Student: The site on this bacterial AMP-binding enzyme C-terminal domain-containing protein mixes greasy side chains, charges and exposed loop backbone. How can a nanobody satisfy all three?

Target: MKRNCMITSEEWLEHPGSVGRSVPPFTAKILDEAGQPVPANTEGQLYFEDATGRGVVYHNDPEKSAAAHIAPGVFTLGEIAYMDEDGYVYITDRFSDMIVSGGVNIYPAEAEQVLIDHPDILDVACIGIPHPEMGEELKAMVILKDNREDAEAAAIIAFCRSKLSHYKCPRTVDFVDDLGRNTMGKINKRKLRAPFWEGHTD

Starting nanobody: EVQLQASGGGLVQAGGSLRLSCAASRSLSRFLIMGWYRQAPGKQRELVASISSFGLIYYPDSVKGRFAISRDNAENTVYLQMNSLKPEDTAVYYCNTFRSVDDIFWGQGTQVTVSS

The predicted pose of the binder on its target:
């Protein structure tokens, strides 16, 4: 539960996966790349506006507190989200896990949500790995369901391409036994991608 | 681990213009917020312009209409165009970048002095 949003156990049953609705004095906003509000159920960057103007305050660190804000009381924690018609917020990606391929931003959740529906896939995480011309390319790290060891990477890629634009789909697939999910179901994608980036910039 | 180098300061007469540059050692596409701040002697550091990764720009009223922030991702540089300068704009100007709560990077300052 985030302090800027709240959800009760009863609400969660009706809105599974939500971090809740914003609570005063905070207002959650989902903005596009032009800084404009997006319609309900459309992904964008999650911003909070604090009506008091204080926003996020780090104890005894006024420089850190100032740097976290775009404007007084307006801040972001680097999360990609959508908001439903009832105001419930769903976090889908972190900005730091965004894949930049040929100058185009690709959010891992788009491919992940398609790939998790593949009949052979138990779990998946999409990450950016180095590419000499594009900067990054999308790799899918896949845990297969039991007795599916004959699954082929090319078939998984084709499945994704049947539902998404090709540039949003994996270029490569690695089959793995573990993605490192914590007890909250979250993956540390910095740790997952780190072996591919040895000798590269962060 | 990100190095920021602010430059372009100097002495200018009131009504003049200066363009500050903040060169980054890493790609700008990875930062959520980039900003220019200033600090005059005896005063708190104050924000004068910010630009987000999604292009949202903010100016406080004291500089709105006179200052313009921009970025050039090919040059890894953030700019601050300062027009119609006033003696009250005299300060050390700093740039910063924000990637996450644990990744905030500040450049060394550049002195701007506006004579009356």
């Amino acid at each position: 539960m985030k302090r800027n949003c709240m959800i009760t156990s009863e609400e969660w049953l009706e809105h599974p996966g939500s971090v809740g609705r914003s609570v005063p004095p905070f207002t959650a906003k989902i903005l596009d790349e032009a800084g404009q509000p997006v319609p309900a159920n459309t992904e964008g960057q999650l911003y909070f506006e604090d009506a008091t103007g204080r926003g996020v305050v780090y104890h005894n660190d006024p420089e850190k507190s100032a740097a976290a804000h775009i404007a007084p009381g307006v801040f972001t924690l680097g999360e990609i989200a959508y908001m439903d018609e009832d105001g419930y917020v769903y976090i889908t990606d972190r900005f730091s896990d965004m894949i930049v391929s040929g100058g185009v931003n690709i959010y891992p959740a788009e491919a992940e949500q398609v790939l998790i529906d593949h009949p052979d896939i138990l779990d998946v995480a999409c990450i950016g790995i180095p590419h000499p011309e594009m900067g990054e390319e999308l790799k899918a790290m896949v845990i297969l369901k039991d007795n599916r060891e004959d699954a082929e990477a090319a078939a998984i890629i084709a499945f994704c391409r049947s539902k998404l634009s090709h540039y949003k789909c994996p270029r490569t697939v690695d089959f793995v036994d573990d993605l490192g999910r914590n007890t909250m179901g979250k993956i540390n994608k910095r740790k997952l991608r780190a072996p591919f980036w040895e000798g590269h910039t962060d | 681990e990100v190095q920021l180098q602010a430059s372009g300061g100097g002495l200018v007469q009131a009504g003049g213009s200066l363009r500050l540059s903040c060169a980054a050692s890493r790609s700008l596409s990875r930062f959520l917020i980039m900003g220019w701040y200033r600090q005059a002697p005896g005063k708190q550091r104050e924000l004068v312009a910010s630009i987000s990764s999604f292009g949202l720009i903010y100016y406080p009223d004291s500089v709105k209409g006179r200052f313009a922030i921009s970025r050039d991702n090919a040059e890894n540089t953030v700019y601050l165009q300062m027009n119609s300068l006033k003696p009250e704009d005299t300060a050390v100007y700093y740039c910063n970048t924000f990637r996450s709560v644990d990744d905030i990077f500040w450049g060394q300052g550049t002195q701007v002095t506006v004579s009356s």

Tutor: All structures and binding effects here come from computer prediction, not laboratory measurement. Numbering runs sequentially along each chain, without an antibody scheme. Mutated residues are the binder's, their contact partners are the target's, and the template is the best design so far.

Student: Binder I33 rests on target H69 and I70, while V101 meets target Y58 and K64. Is I33E+V101I enhancing, neutral or detrimental?

Tutor: Strongly detrimental in the prediction, with no reliable pose. Burying a charge at 33 may be costly, though either mutation could be responsible.

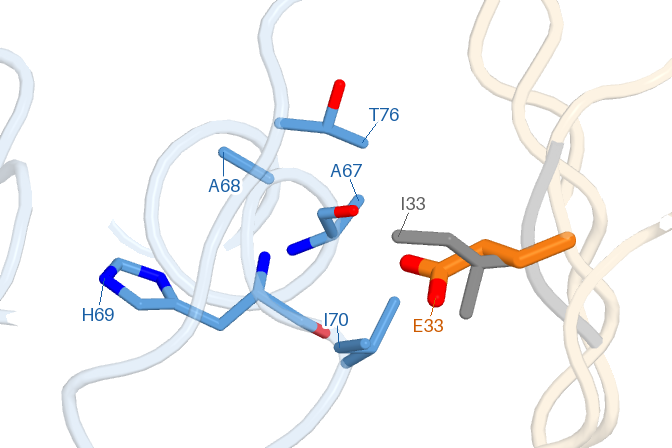
I33E near target H69 and I70, with old side chains gray, new ones orange and target residues blue. The close-ups each come from a single predicted structure, whose polar contacts are dashed; the text counts only contacts that most of the models share.

Student: S52 hydrogen-bonds to Y47, S53 bonds to Q45 and touches F95, and binder Y58 covers I70, A71 and P72. S52A+S53N+Y58N would impair recognition. True?

Tutor: Not true; predicted recognition improves, making this the template. A52 lies against I70, N53 bonds to Q45, N58 touches A71, and binder F54 shifts toward L31. CDR2 may settle better, but no single mutation can take credit.

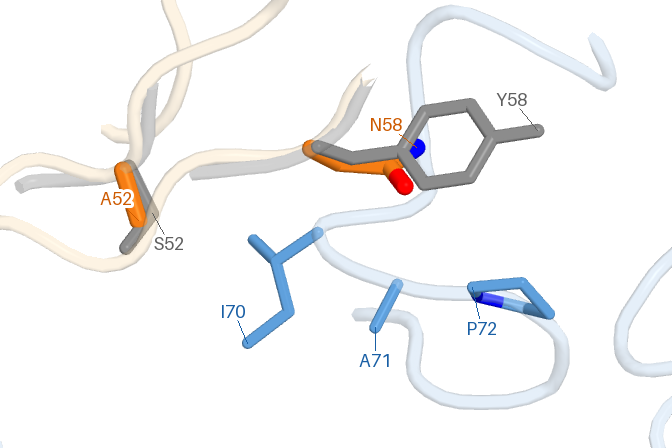
Y58N and S52A by target I70, A71 and P72, with the old binder overlaid on the new pose.

Student: L32 contacts Q45, G78 and F95; F54 contacts L31, A34, G35, Y47 and I70; V101 contacts target Y58 and K64. Does L32E+F54L+V101L improve on the template?

Tutor: No, predicted binding declines sharply. E32 bonds to Y47 and T76, L54 loses I70, and L101 adds L77. The new bonds may not repay placing a charge beside F95.

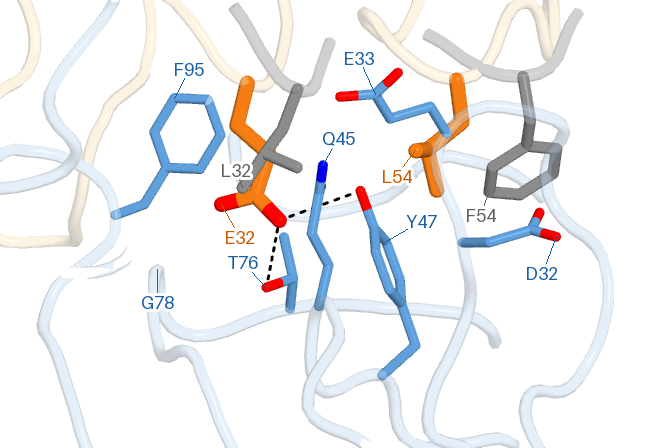
F54L and L32E among target Q45, Y47, T76 and F95.

Student: A52 sits against I70. How does A52M affect the favourability of binding?

Tutor: It goes down steeply in the model, and no dependable pose emerges. There is probably too little room for methionine.

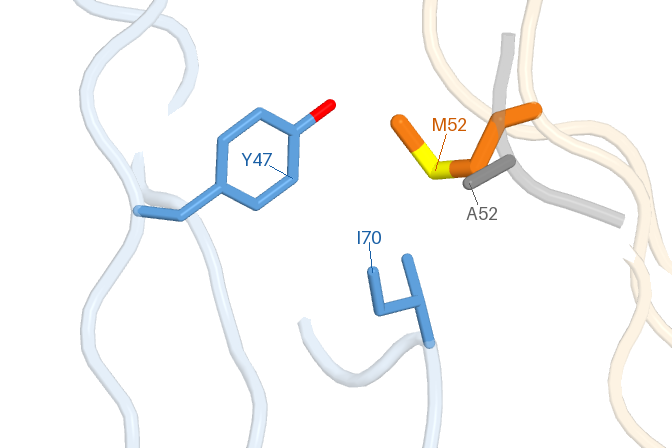
A52M beside target Y47 and I70.

Student: F31 grazes F95, and F105 has no lasting contact. How does F31I+F105W rank?

Tutor: Below the template, as computed. I31 still grazes F95, W105 brushes R190, and binder I33 loses H69. These small differences offer no clear explanation.

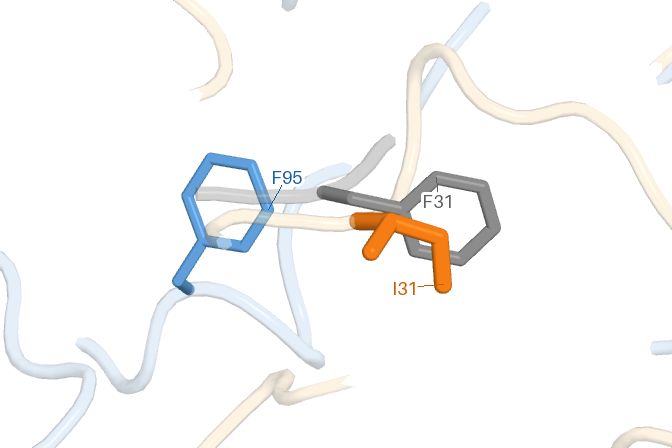
F31I near target F95.

Student: I33 lies along A68, H69 and I70, F54 fills its patch around Y47, and F98 covers A67, A68 and T76. Does I33H+F54E+F98I hold on as well?

Tutor: No, it is predicted to hold far less well, without a credible pose. Three hydrophobic contacts change together, two becoming polar, which plausibly undermines the packing.

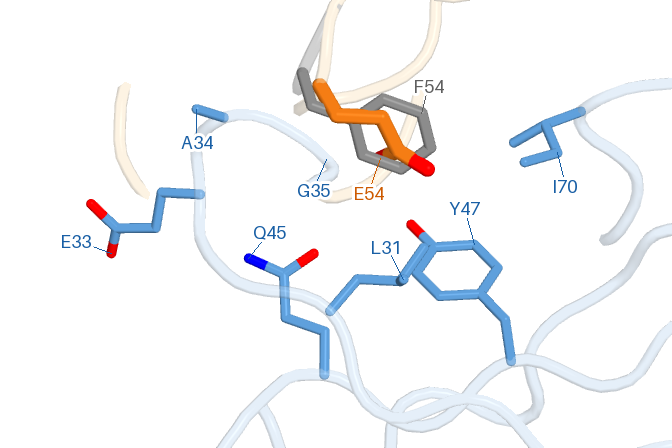
F54E near target L31, Y47 and I70, with the variant overlaid on the earlier pose.

Student: N96 skims A67, D103 forms a salt bridge with R190, and I104 touches K64 and A67. How would you classify N96V+D103N+I104L?

Tutor: As highly detrimental to predicted affinity. L104 keeps those contacts, V96 makes no steady one, and N103 only brushes S96 and R190. The lost salt bridge is a likely contributor.

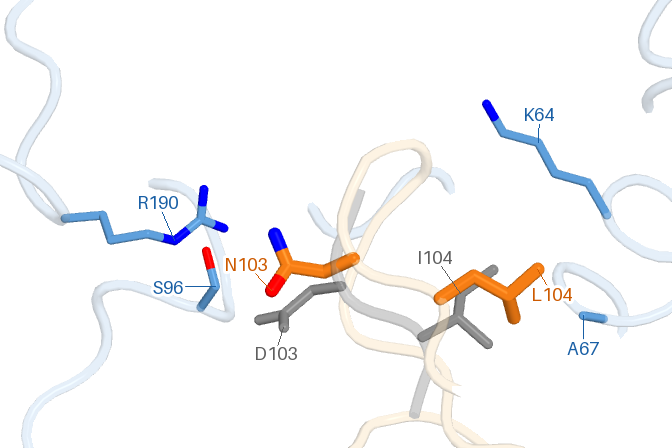
I104L and D103N with target K64, A67, S96 and R190.

Student: L32 nestles against Q45, G78 and F95. Would L32N alone impair recognition?

Tutor: Yes, severely, according to the model. N32 still touches F95 and bonds to Y47. As with glutamate, a hydrogen bond seems a poor substitute for leucine's nonpolar surface.

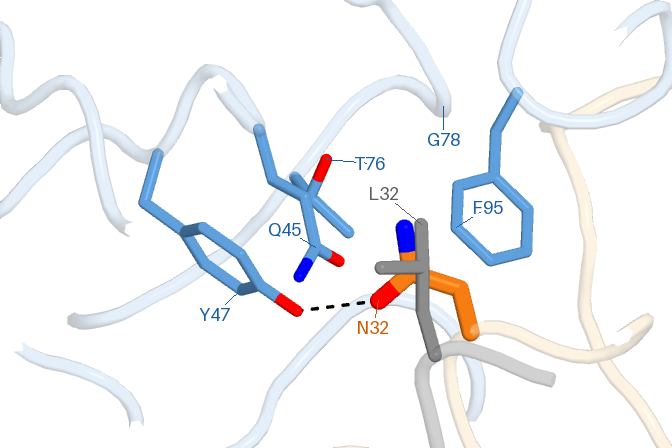
L32N among target Q45, Y47, G78 and F95.

Student: R99 leans on F95 and S96, close to target R190. Does R99G bind better than the template?

Tutor: Yes, predicted binding improves, and it becomes the template. G99 only skims G78 and F95, so the gain probably comes from removing repulsion between two positive charges.

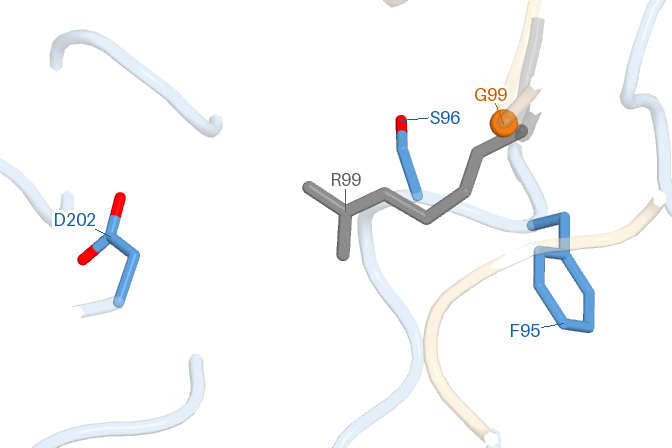
R99G near target F95, S96 and D202.

Student: N53 now only brushes Q45, Y47 and F95. What does N53G do to the favourability of binding?

Tutor: The computed favourability goes down. G53 has no persistent contact. So little is lost directly that a floppier CDR2 may be the cause.

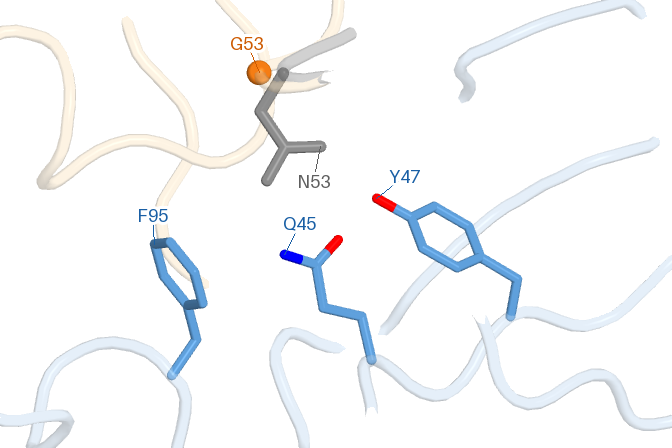
N53G near target Q45, Y47 and F95.

Student: V101 presses on target Y58 and L77. Where does V101A rank?

Tutor: Below the template in the prediction. A101 keeps target Y58 and gains a backbone bond to K64, but loses L77. Valine probably fills this space better.

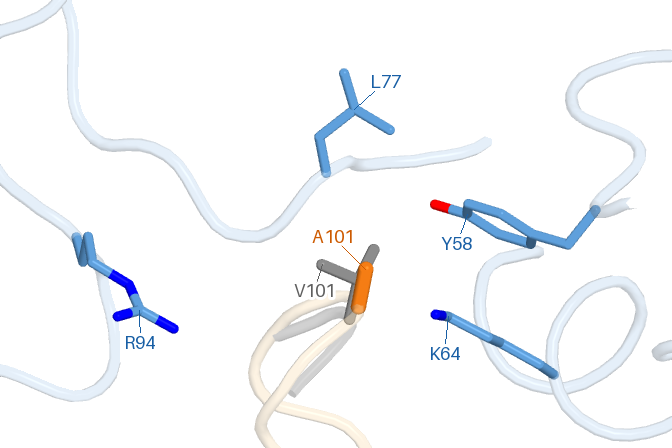
V101A among target Y58, K64, L77 and R94.

Student: S50 grazes H69 and I70, and S100 hydrogen-bonds to R94. Does S50R+S100G hold on as well?

Tutor: Yes, and even better as modelled, so both mutations enter the template. R50 lies along H69 and I70 and bonds to the backbone of A66 and H69. G100 skims L77 and G78, while binder V101 gains a backbone bond to L77. Arginine's reach, glycine's flexibility or both could help.

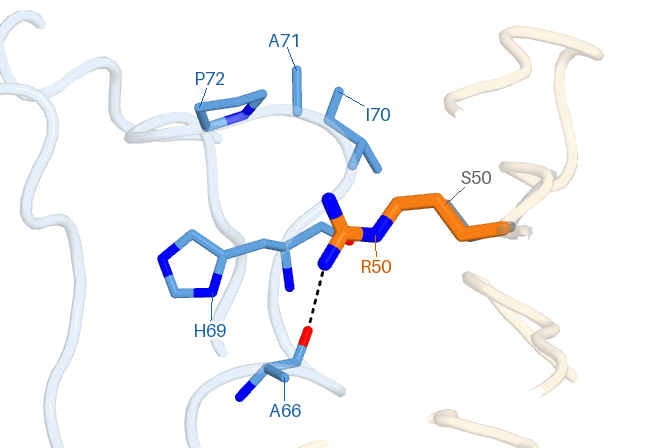
S50R alongside target A66, H69 and I70.

Student: S29 brushes F95 and M98, and F98 covers A67, A68 and T76. Is S29W+F98Y enhancing, neutral or detrimental?

Tutor: Predicted to be neutral, so the template stays. W29 remains peripheral, while Y98 keeps the ring's contacts and bonds to the T76 backbone. That bond may merely replace one with water.

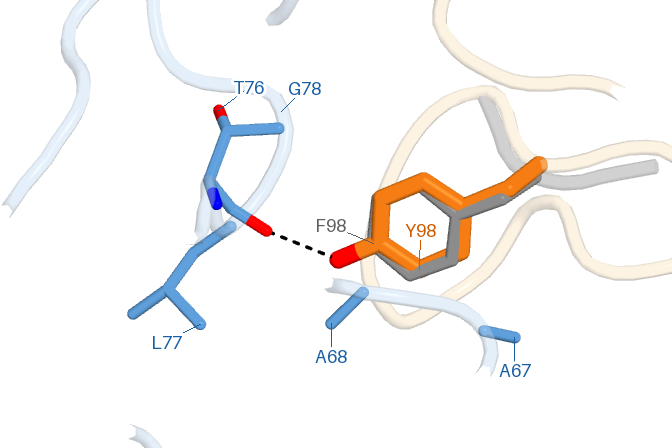
F98Y beside target A67, A68 and T76.

Student: I33 contacts A68, H69 and I70, R50 grips the A66 and H69 backbone, and N58 skims I70 through P72. I33G+R50S+N58Y would impair recognition. True?

Tutor: True; predicted recognition suffers greatly. S50 bonds to the I70 backbone and binder Y58 meets A71 and P72, but G33 has no stable contact. A cavity there could be costly, although two reversions cloud the cause.

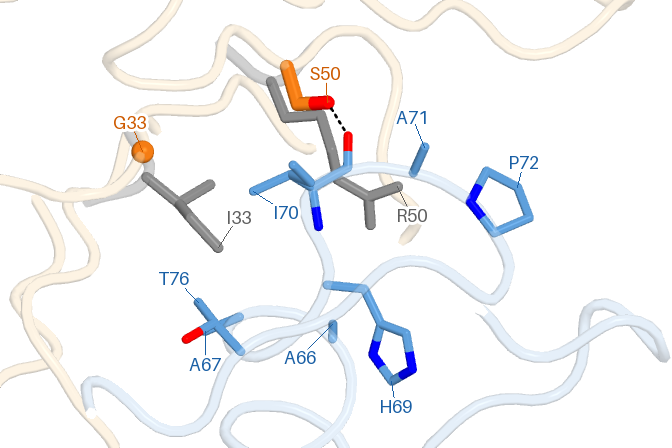
R50S and I33G near target A66, H69 and I70.

Student: L32 touches Q45 and F95, R50 bonds to A66 and H69, and F54 spans L31 to I70. Is binding improved by L32K+R50Y+F54L?

Tutor: No, it declines drastically in the model, leaving no trustworthy pose. Lysine fits the pattern of polar residues faring poorly at 32, though the other mutations may contribute.

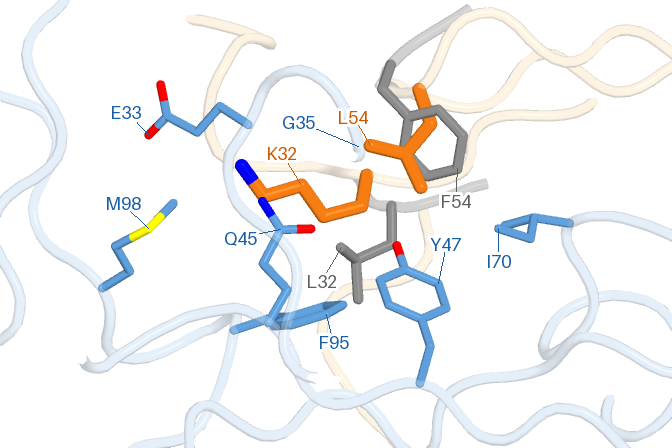
F54L and L32K among target Q45, Y47, I70 and F95.

Student: N58 lightly touches I70 through P72, G99 skims G78, F95 and S96, and G100 skims L77 and G78. How does N58M+G99L+G100F affect favourability?

Tutor: It is predicted to plunge, and the pose is uncertain. Bulk replacing both glycines may crowd the target or distort CDR3.

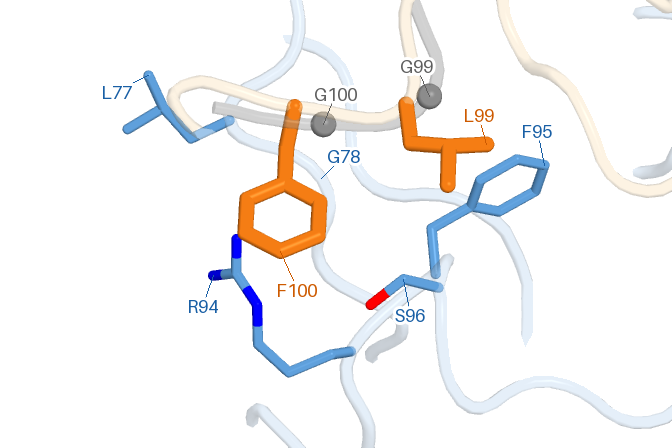
G100F and G99L near target L77, G78 and F95.

Student: R50 bonds to A66 and H69, while D102 grazes R94 and R190. How does R50N+D102T rank?

Tutor: About level with the template, as computed, so it is not adopted. N50 keeps the H69 backbone bond, T102 remains marginal, and binder V101 loses its bond to L77. Arginine therefore seems replaceable.

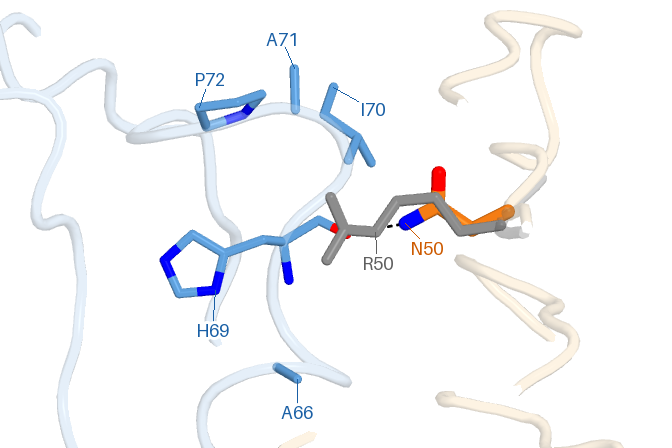
R50N beside target A66, H69 and I70.

Student: A52 and L56 both rest on I70. Does A52R+L56I hold on as well?

Tutor: No, the predicted hold is much weaker, with no convincing pose. Arginine probably crowds 52 as methionine does; L56I's own effect is unknown.

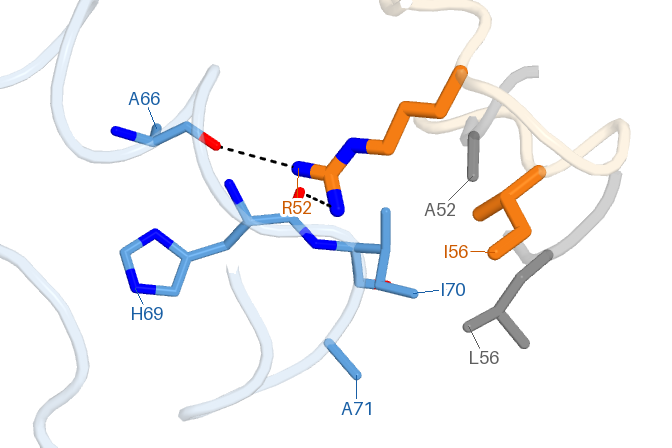
A52R and L56I near target H69, I70 and A71.

Student: Which design is best overall?

Tutor: The one carrying S50R+S52A+S53N+Y58N+R99G+S100G, predicted to bind far better than the start, with a confidently modelled interface.

Final nanobody: EVQLQASGGGLVQAGGSLRLSCAASRSLSRFLIMGWYRQAPGKQRELVARIANFGLINYPDSVKGRFAISRDNAENTVYLQMNSLKPEDTAVYYCNTFGGVDDIFWGQGTQVTVSS

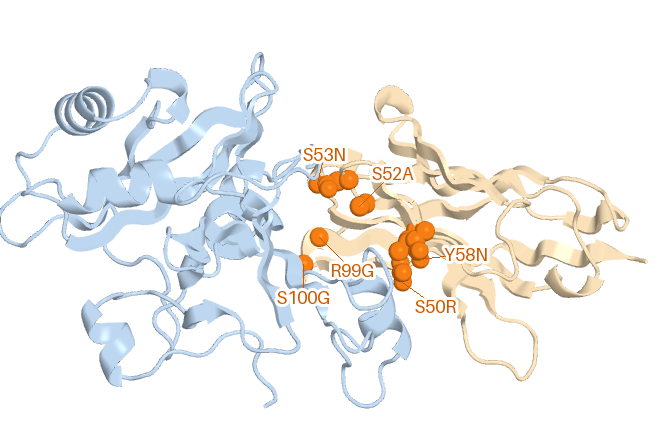
The final complex, with the target pale blue, the binder pale orange and side chains differing from the start as orange spheres.

Student: What does this target want from a binder?

Tutor: The predictions favor nonpolar contacts: binder L32 against target F95, V101 against L77 and, on less direct evidence, I33 and F54 around I70, with an aromatic ring at 98 over A67 and A68. They favor a small residue at 52, asparagine over glycine at 53, arginine or asparagine at 50 to reach the H69 backbone, and glycines at 99 and 100. Around these, binder R30, R45 and D103 pair with target E136, E63 and R190. The predictions argue against polar residues at 32, bulk at 52 and positive charge near target R190, even when a mutation brings extra contacts.